# Fitting a nanobody to an archaeal thioredoxin domain

A tryptophan sits in a surface loop just ahead of the Cys-Pro-Phe-Cys motif of our target, a thioredoxin domain-containing protein from Archaea. A nanobody is modelled over that spot. Every structure and outcome here is a computed prediction, with no measured affinity behind it.

Target: MEEARDPDAFRRIVLESPEPAVVMFWATWCPFCRRFKSEFERLRDELRARFVSVFLDDESNPLWEDYAVDVVPTIALFRDGEIIERENGVLGYGIDRAMARAFADRAVRRLSGGIGSQPR

Starting nanobody: QLQLVESGGGLVQPGGSLRLSCAASGFTFSDYLMAWVRQPHGKGLEYIAQISPKGLYKYYSDSVKGRFTISRDNAKNTLYLQMNSLKPEDTAMYYCAKSDYEGEYGLDYKGQGTQVTVSS

Numbering runs sequentially along each chain, without an antibody scheme. Initially, the binder's Leu33 and Pro53 rest on that tryptophan, Trp29, while binder residues 52–57 wrap around target Glu59. Binder Tyr47 lies against target Phe32, Leu91 and Gly92.

A script picks the mutations. Each variant is built on, and compared with, the best design so far: the incumbent.

## 1. G55R+Y57F+Y105P

Is predicted binding gained or reduced with G55R+Y57F+Y105P?

Result: Sharply reduced.

Binder Gly55 and Tyr57 both hydrogen-bond to target Glu59 beforehand, but the variant finds no reliable placement. Replacing a flexible glycine may strain that loop, or proline may distort the loop carrying position 105.

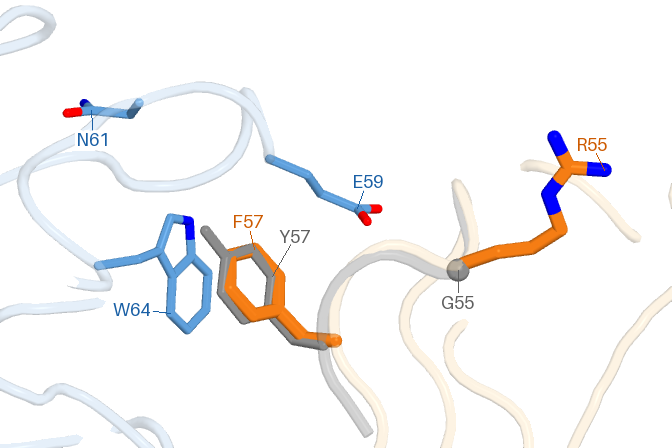
Y57F and G55R near target Glu59, Asn61 and Trp64, with old side chains gray, new ones orange and target residues blue. Each close-up shows one of several predicted models, with close polar atoms joined by dashes; the discussion ignores those that don't recur across predictions.

## 2. L33T+L56S

Should we expect L33T+L56S to leave binding intact, or change it?

Result: Change it, much for the worse in the prediction.

The binder's Leu33 covers target Trp29, and its Leu56 leans on target Glu59. Smaller polar replacements plausibly bury less surface, and no convincing complex forms.

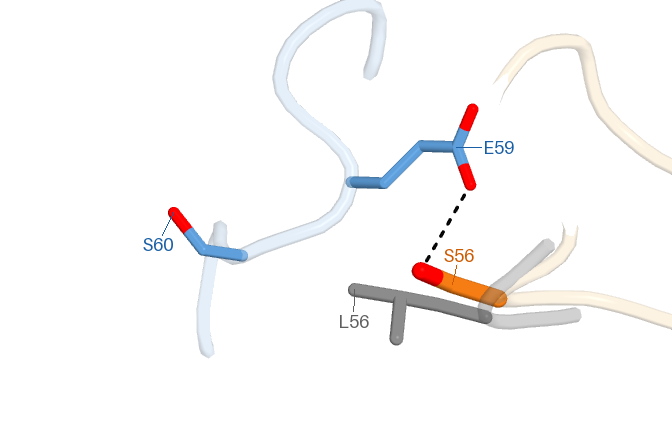
L56S beside target Glu59 and Ser60.

## 3. Q50M+Y101F

Is computed binding enhanced by Q50M+Y101F?

Result: No, diminished.

Binder position 50 shifts from target Leu91 to Phe32, while 101 stays peripheral. Binder Tyr47 also loses target Leu91, and binder Ser99 loses target Pro31, suggesting that the greasier side chains disturb the surrounding fit.

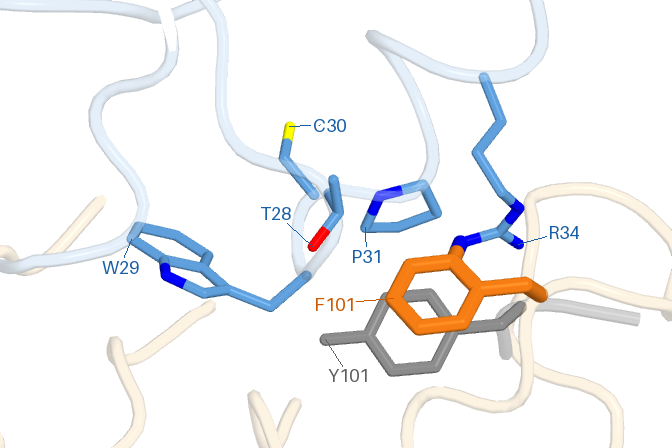
Y101F near target Trp29, Pro31 and Arg34.

## 4. L33I+Y101A+Y105D

Does L33I+Y101A+Y105D improve complementarity at the interface?

Result: No, predicted binding worsens greatly.

No dependable binding mode remains. Isoleucine branches closer to the backbone than leucine and may suit target Trp29 poorly. Both binder tyrosines only graze the target, though they might support their own loop.

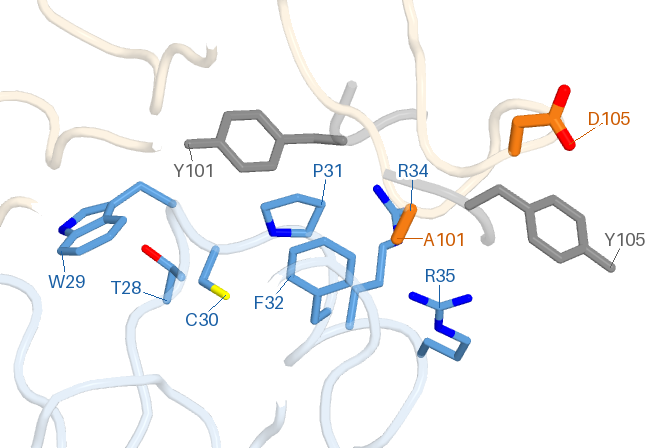
Y101A and Y105D, laid onto the earlier pose, near target Pro31, Arg34 and Arg35.

## 5. Q50Y+D100Y+Y101D

Does Q50Y+D100Y+Y101D make the nanobody stick better?

Result: No, modelled binding is worse.

Binder Tyr50 keeps target Leu91 and adds Phe32, while binder Asp101 gains a backbone hydrogen bond to target Arg34. But binder Tyr47 loses Phe32, so the new ring may simply displace a useful neighbour.

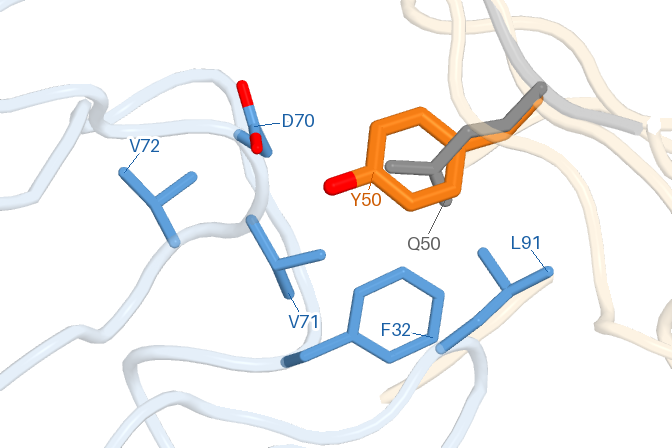
Q50Y near target Phe32, Val71 and Leu91.

## 6. Y59Q+D100S+Y105F

Is Y59Q+D100S+Y105F a stronger binder than the incumbent, or a weaker one?

Result: Predicted to be stronger, it becomes the incumbent.

Binder Tyr59 lies across target Asp70, Val71 and Leu91. Glutamine gives up Leu91 but hydrogen-bonds to the Asp70 backbone, a good use of its flexible amide. Binder Ser100 and Phe105 make only glancing contact, so Gln59 is the likeliest contributor, though it is not tested alone.

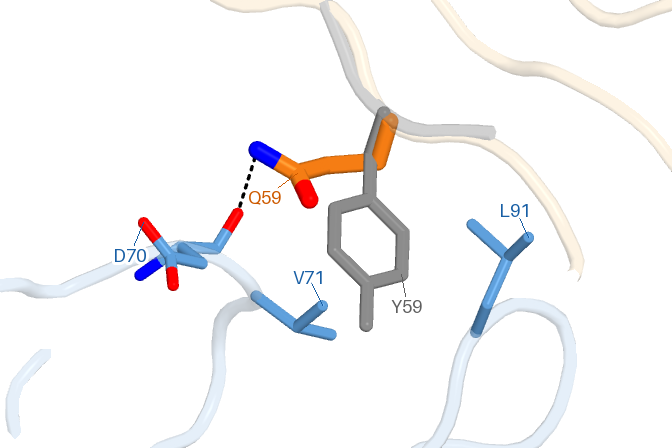
Y59Q beside target Asp70, Val71 and Leu91.

## 7. L33F+F105E

Is binding gained or reduced with L33F+F105E?

Result: Reduced, by prediction.

Binder Phe33 reaches beyond target Trp29 to Cys30, Pro31 and Phe32, while binder Glu105 only skims target Arg35, without a salt bridge. Broader contact need not mean better fit, and these contacts leave the decline unexplained.

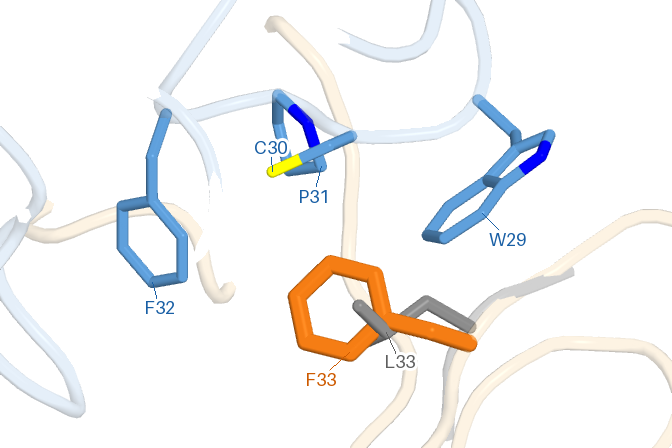
L33F against target Trp29, Cys30, Pro31 and Phe32.

## 8. Q59Y+F105L

Should Q59Y+F105L leave predicted binding intact, or change it?

Result: Change it, for the worse.

The restored binder Tyr59 touches target Asp70 and Val71 but lacks glutamine's hydrogen bond. That loss is a plausible cause, although Leu105, at the binder's fringe, may contribute.

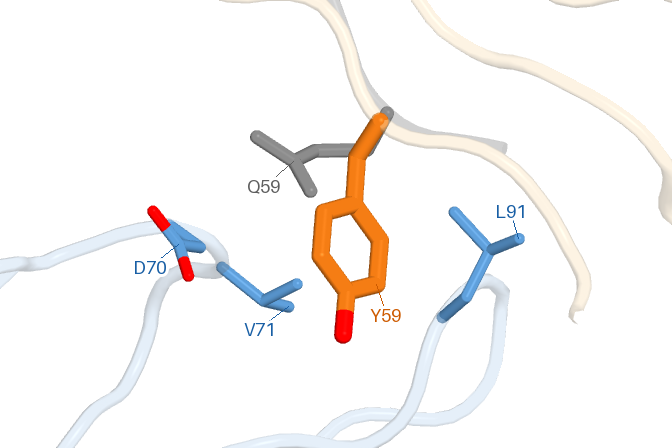
Q59Y beside target Asp70, Val71 and Leu91.

## 9. S52T+G55F+G106P

Is modelled binding enhanced by S52T+G55F+G106P?

Result: No, greatly diminished.

Binder Ser52 nestles against target Trp29 and hydrogen-bonds to Glu59; the variant has no trustworthy placement. An extra methyl may crowd that spot, and replacing the glycines may restrict the loops.

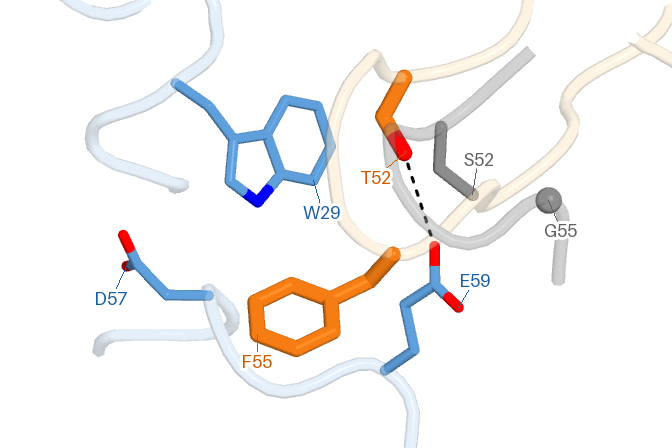
S52T and G55F near target Trp29, Asp57 and Glu59.

## 10. L33T+K54S+L56S

Does L33T+K54S+L56S improve the fit to the target?

Result: No, predicted binding falls steeply.

The mutations shorten side chains that cover target Trp29 and Glu59, and the complex becomes uncertain. Serine could in principle keep the backbone hydrogen bonds to Glu59, which hints that side-chain bulk matters too.

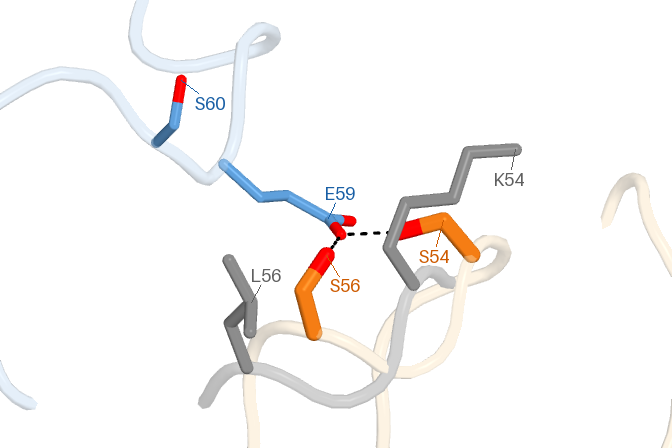
L56S and K54S near target Glu59 and Ser60.

## 11. P53I+K54P+S99G

Does P53I+K54P+S99G help the nanobody hold on?

Result: No, computed binding is far worse.

These binder positions meet target Trp29, Glu59 and Pro31, respectively, in the incumbent; the variant docks nowhere convincingly. Proline lacks a backbone NH, so at 54 it probably forfeits the hydrogen bond to Glu59.

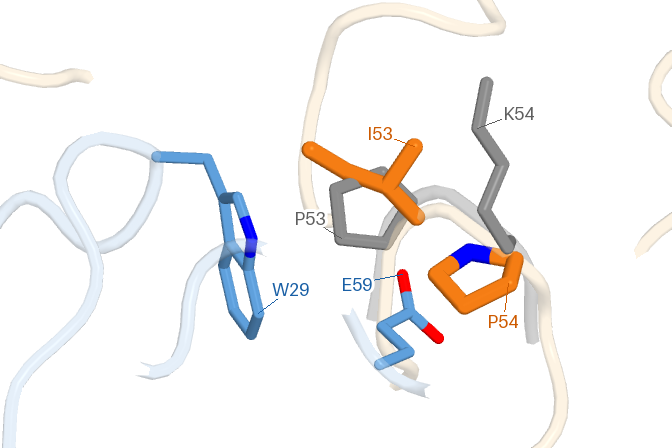
P53I and K54P, laid onto the earlier pose, near target Trp29 and Glu59.

## 12. S100D+Y101Q

Which describes S100D+Y101Q: stronger than the incumbent, or weaker?

Result: A stronger predicted binder, and both mutations carry forward.

Binder Tyr101 rests on target Arg34 in the incumbent, whereas the new Gln101 and restored Asp100 only brush it. Negative charge near that arginine may help, but the contacts offer no clear explanation.

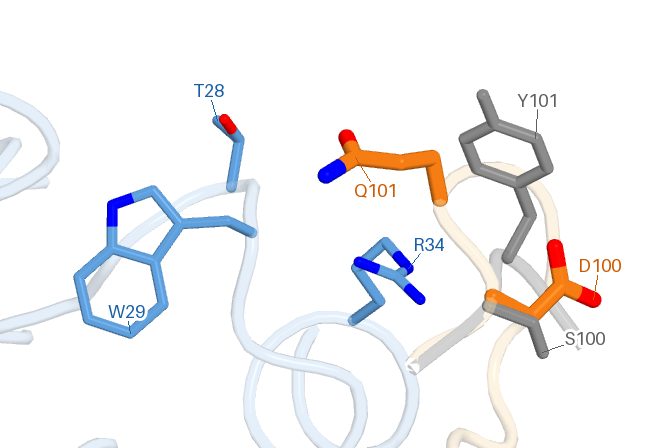
Y101Q and S100D near target Thr28, Trp29 and Arg34, with the old binder laid onto the new pose.

## 13. G103A

Is predicted binding gained or reduced with G103A?

Result: Neither; it is about the same, and the incumbent stays.

Binder Gly103 scarcely reaches target Arg34, and alanine makes no lasting contact, so little seems at stake.

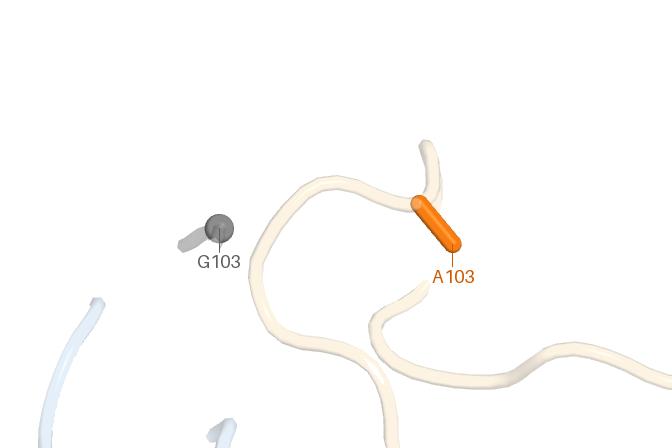
G103A, with the old binder laid onto the new pose and no target residue close enough to draw.

## 14. E104Q

Should we expect E104Q to leave binding intact, or change it?

Result: Leave it roughly intact in the model; the mutation is not kept.

Binder Glu104 grazes target Pro31 and Arg34, while glutamine has no steady partner. Binder Asp100 gains a salt bridge to Arg34, without evident net benefit.

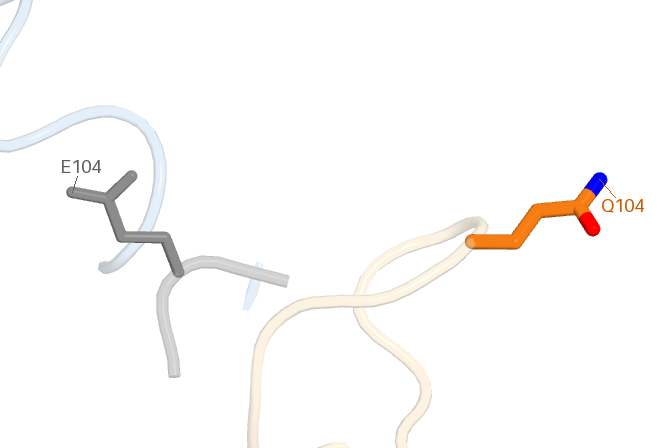
E104Q, with the old binder laid onto the new pose and no target residue within drawing range.

## 15. Y57R

Is predicted binding enhanced by Y57R?

Result: Yes, enhanced, making this the incumbent.

Arginine keeps tyrosine's hydrogen bond to the target's Glu59 backbone and its contact with Glu59 and Trp64, then adds a salt bridge to target Glu65. That charge pair probably explains the gain. Nearby, binder Gln59 shifts its packing from target Asp70 to Leu91.

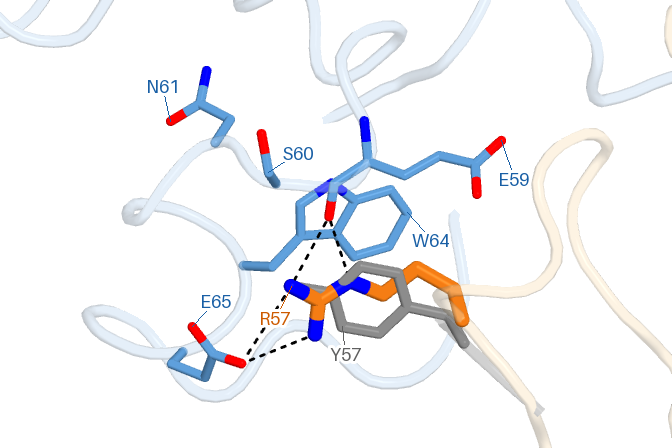
Y57R among target Glu59, Trp64 and Glu65.

## 16. D31E+Q59Y

Does D31E+Q59Y improve complementarity?

Result: No, modelled binding worsens.

Binder position 31 hardly meets target Trp29 either way. Binder Tyr59 spreads over target Asp70, Val71 and Leu91 but again sacrifices the hydrogen bond. Both returns to tyrosine point to that bond's value, though neither isolates it.

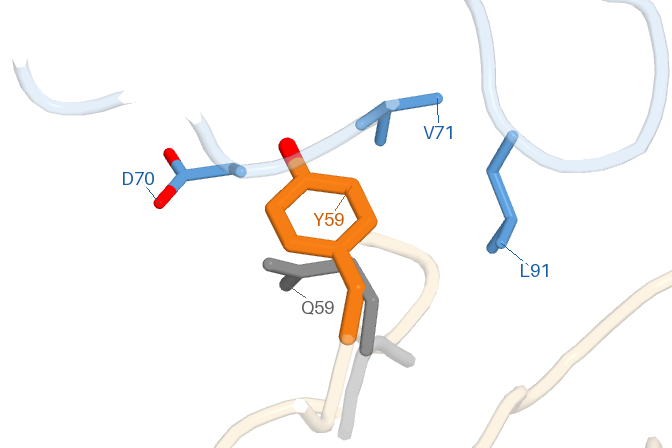
Q59Y against target Asp70, Val71 and Leu91.

## What this target wants

The best design is variant 15, predicted to bind far better than the start, with a confidently modelled interface. It carries Y57R+Y59Q+Y101Q+Y105F, with position 100 back to aspartate.

Final nanobody: QLQLVESGGGLVQPGGSLRLSCAASGFTFSDYLMAWVRQPHGKGLEYIAQISPKGLRKQYSDSVKGRFTISRDNAKNTLYLQMNSLKPEDTAMYYCAKSDQEGEFGLDYKGQGTQVTVSS

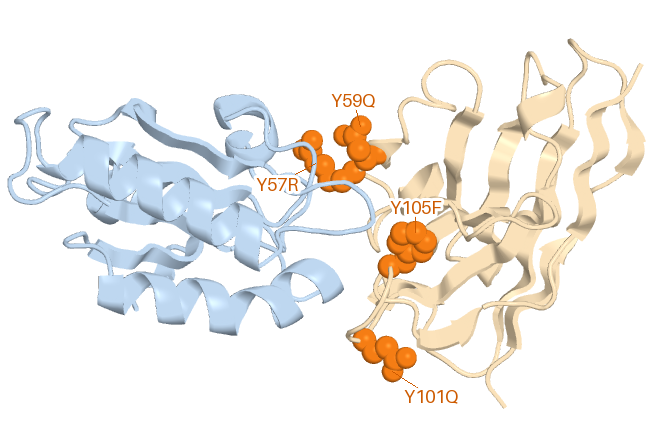
The final complex, with the target pale blue, the binder pale orange and side chains that differ from the start as orange spheres.

The predictions favor keeping the binder's core contacts: nonpolar Leu33 and Pro53 on target Trp29, aromatic Tyr47 across target Phe32 and Leu91 with Gln50 alongside, and small Ser99 on target Pro31. Target Glu59 is held by the binder's Ser52 hydroxyl and the backbone of Lys54, Gly55 and Leu56.

Around that core, they favor well-placed polar groups. The clearest is binder Arg57, long enough to lie on target Trp64 and pair with Glu65. Binder Gln59 appears useful for bonding to the target's Asp70 backbone. In the final model, binder Asp100 pairs with target Arg34 and binder Phe105 touches target Gly92, though their separate worth is unknown.

The predictions argue against replacing binder Leu33, putting larger or greasier residues at 50, and shrinking, crowding or stiffening the 52–56 loop. Those warnings come from combined mutations, so they identify sensitive regions more surely than individual culprits.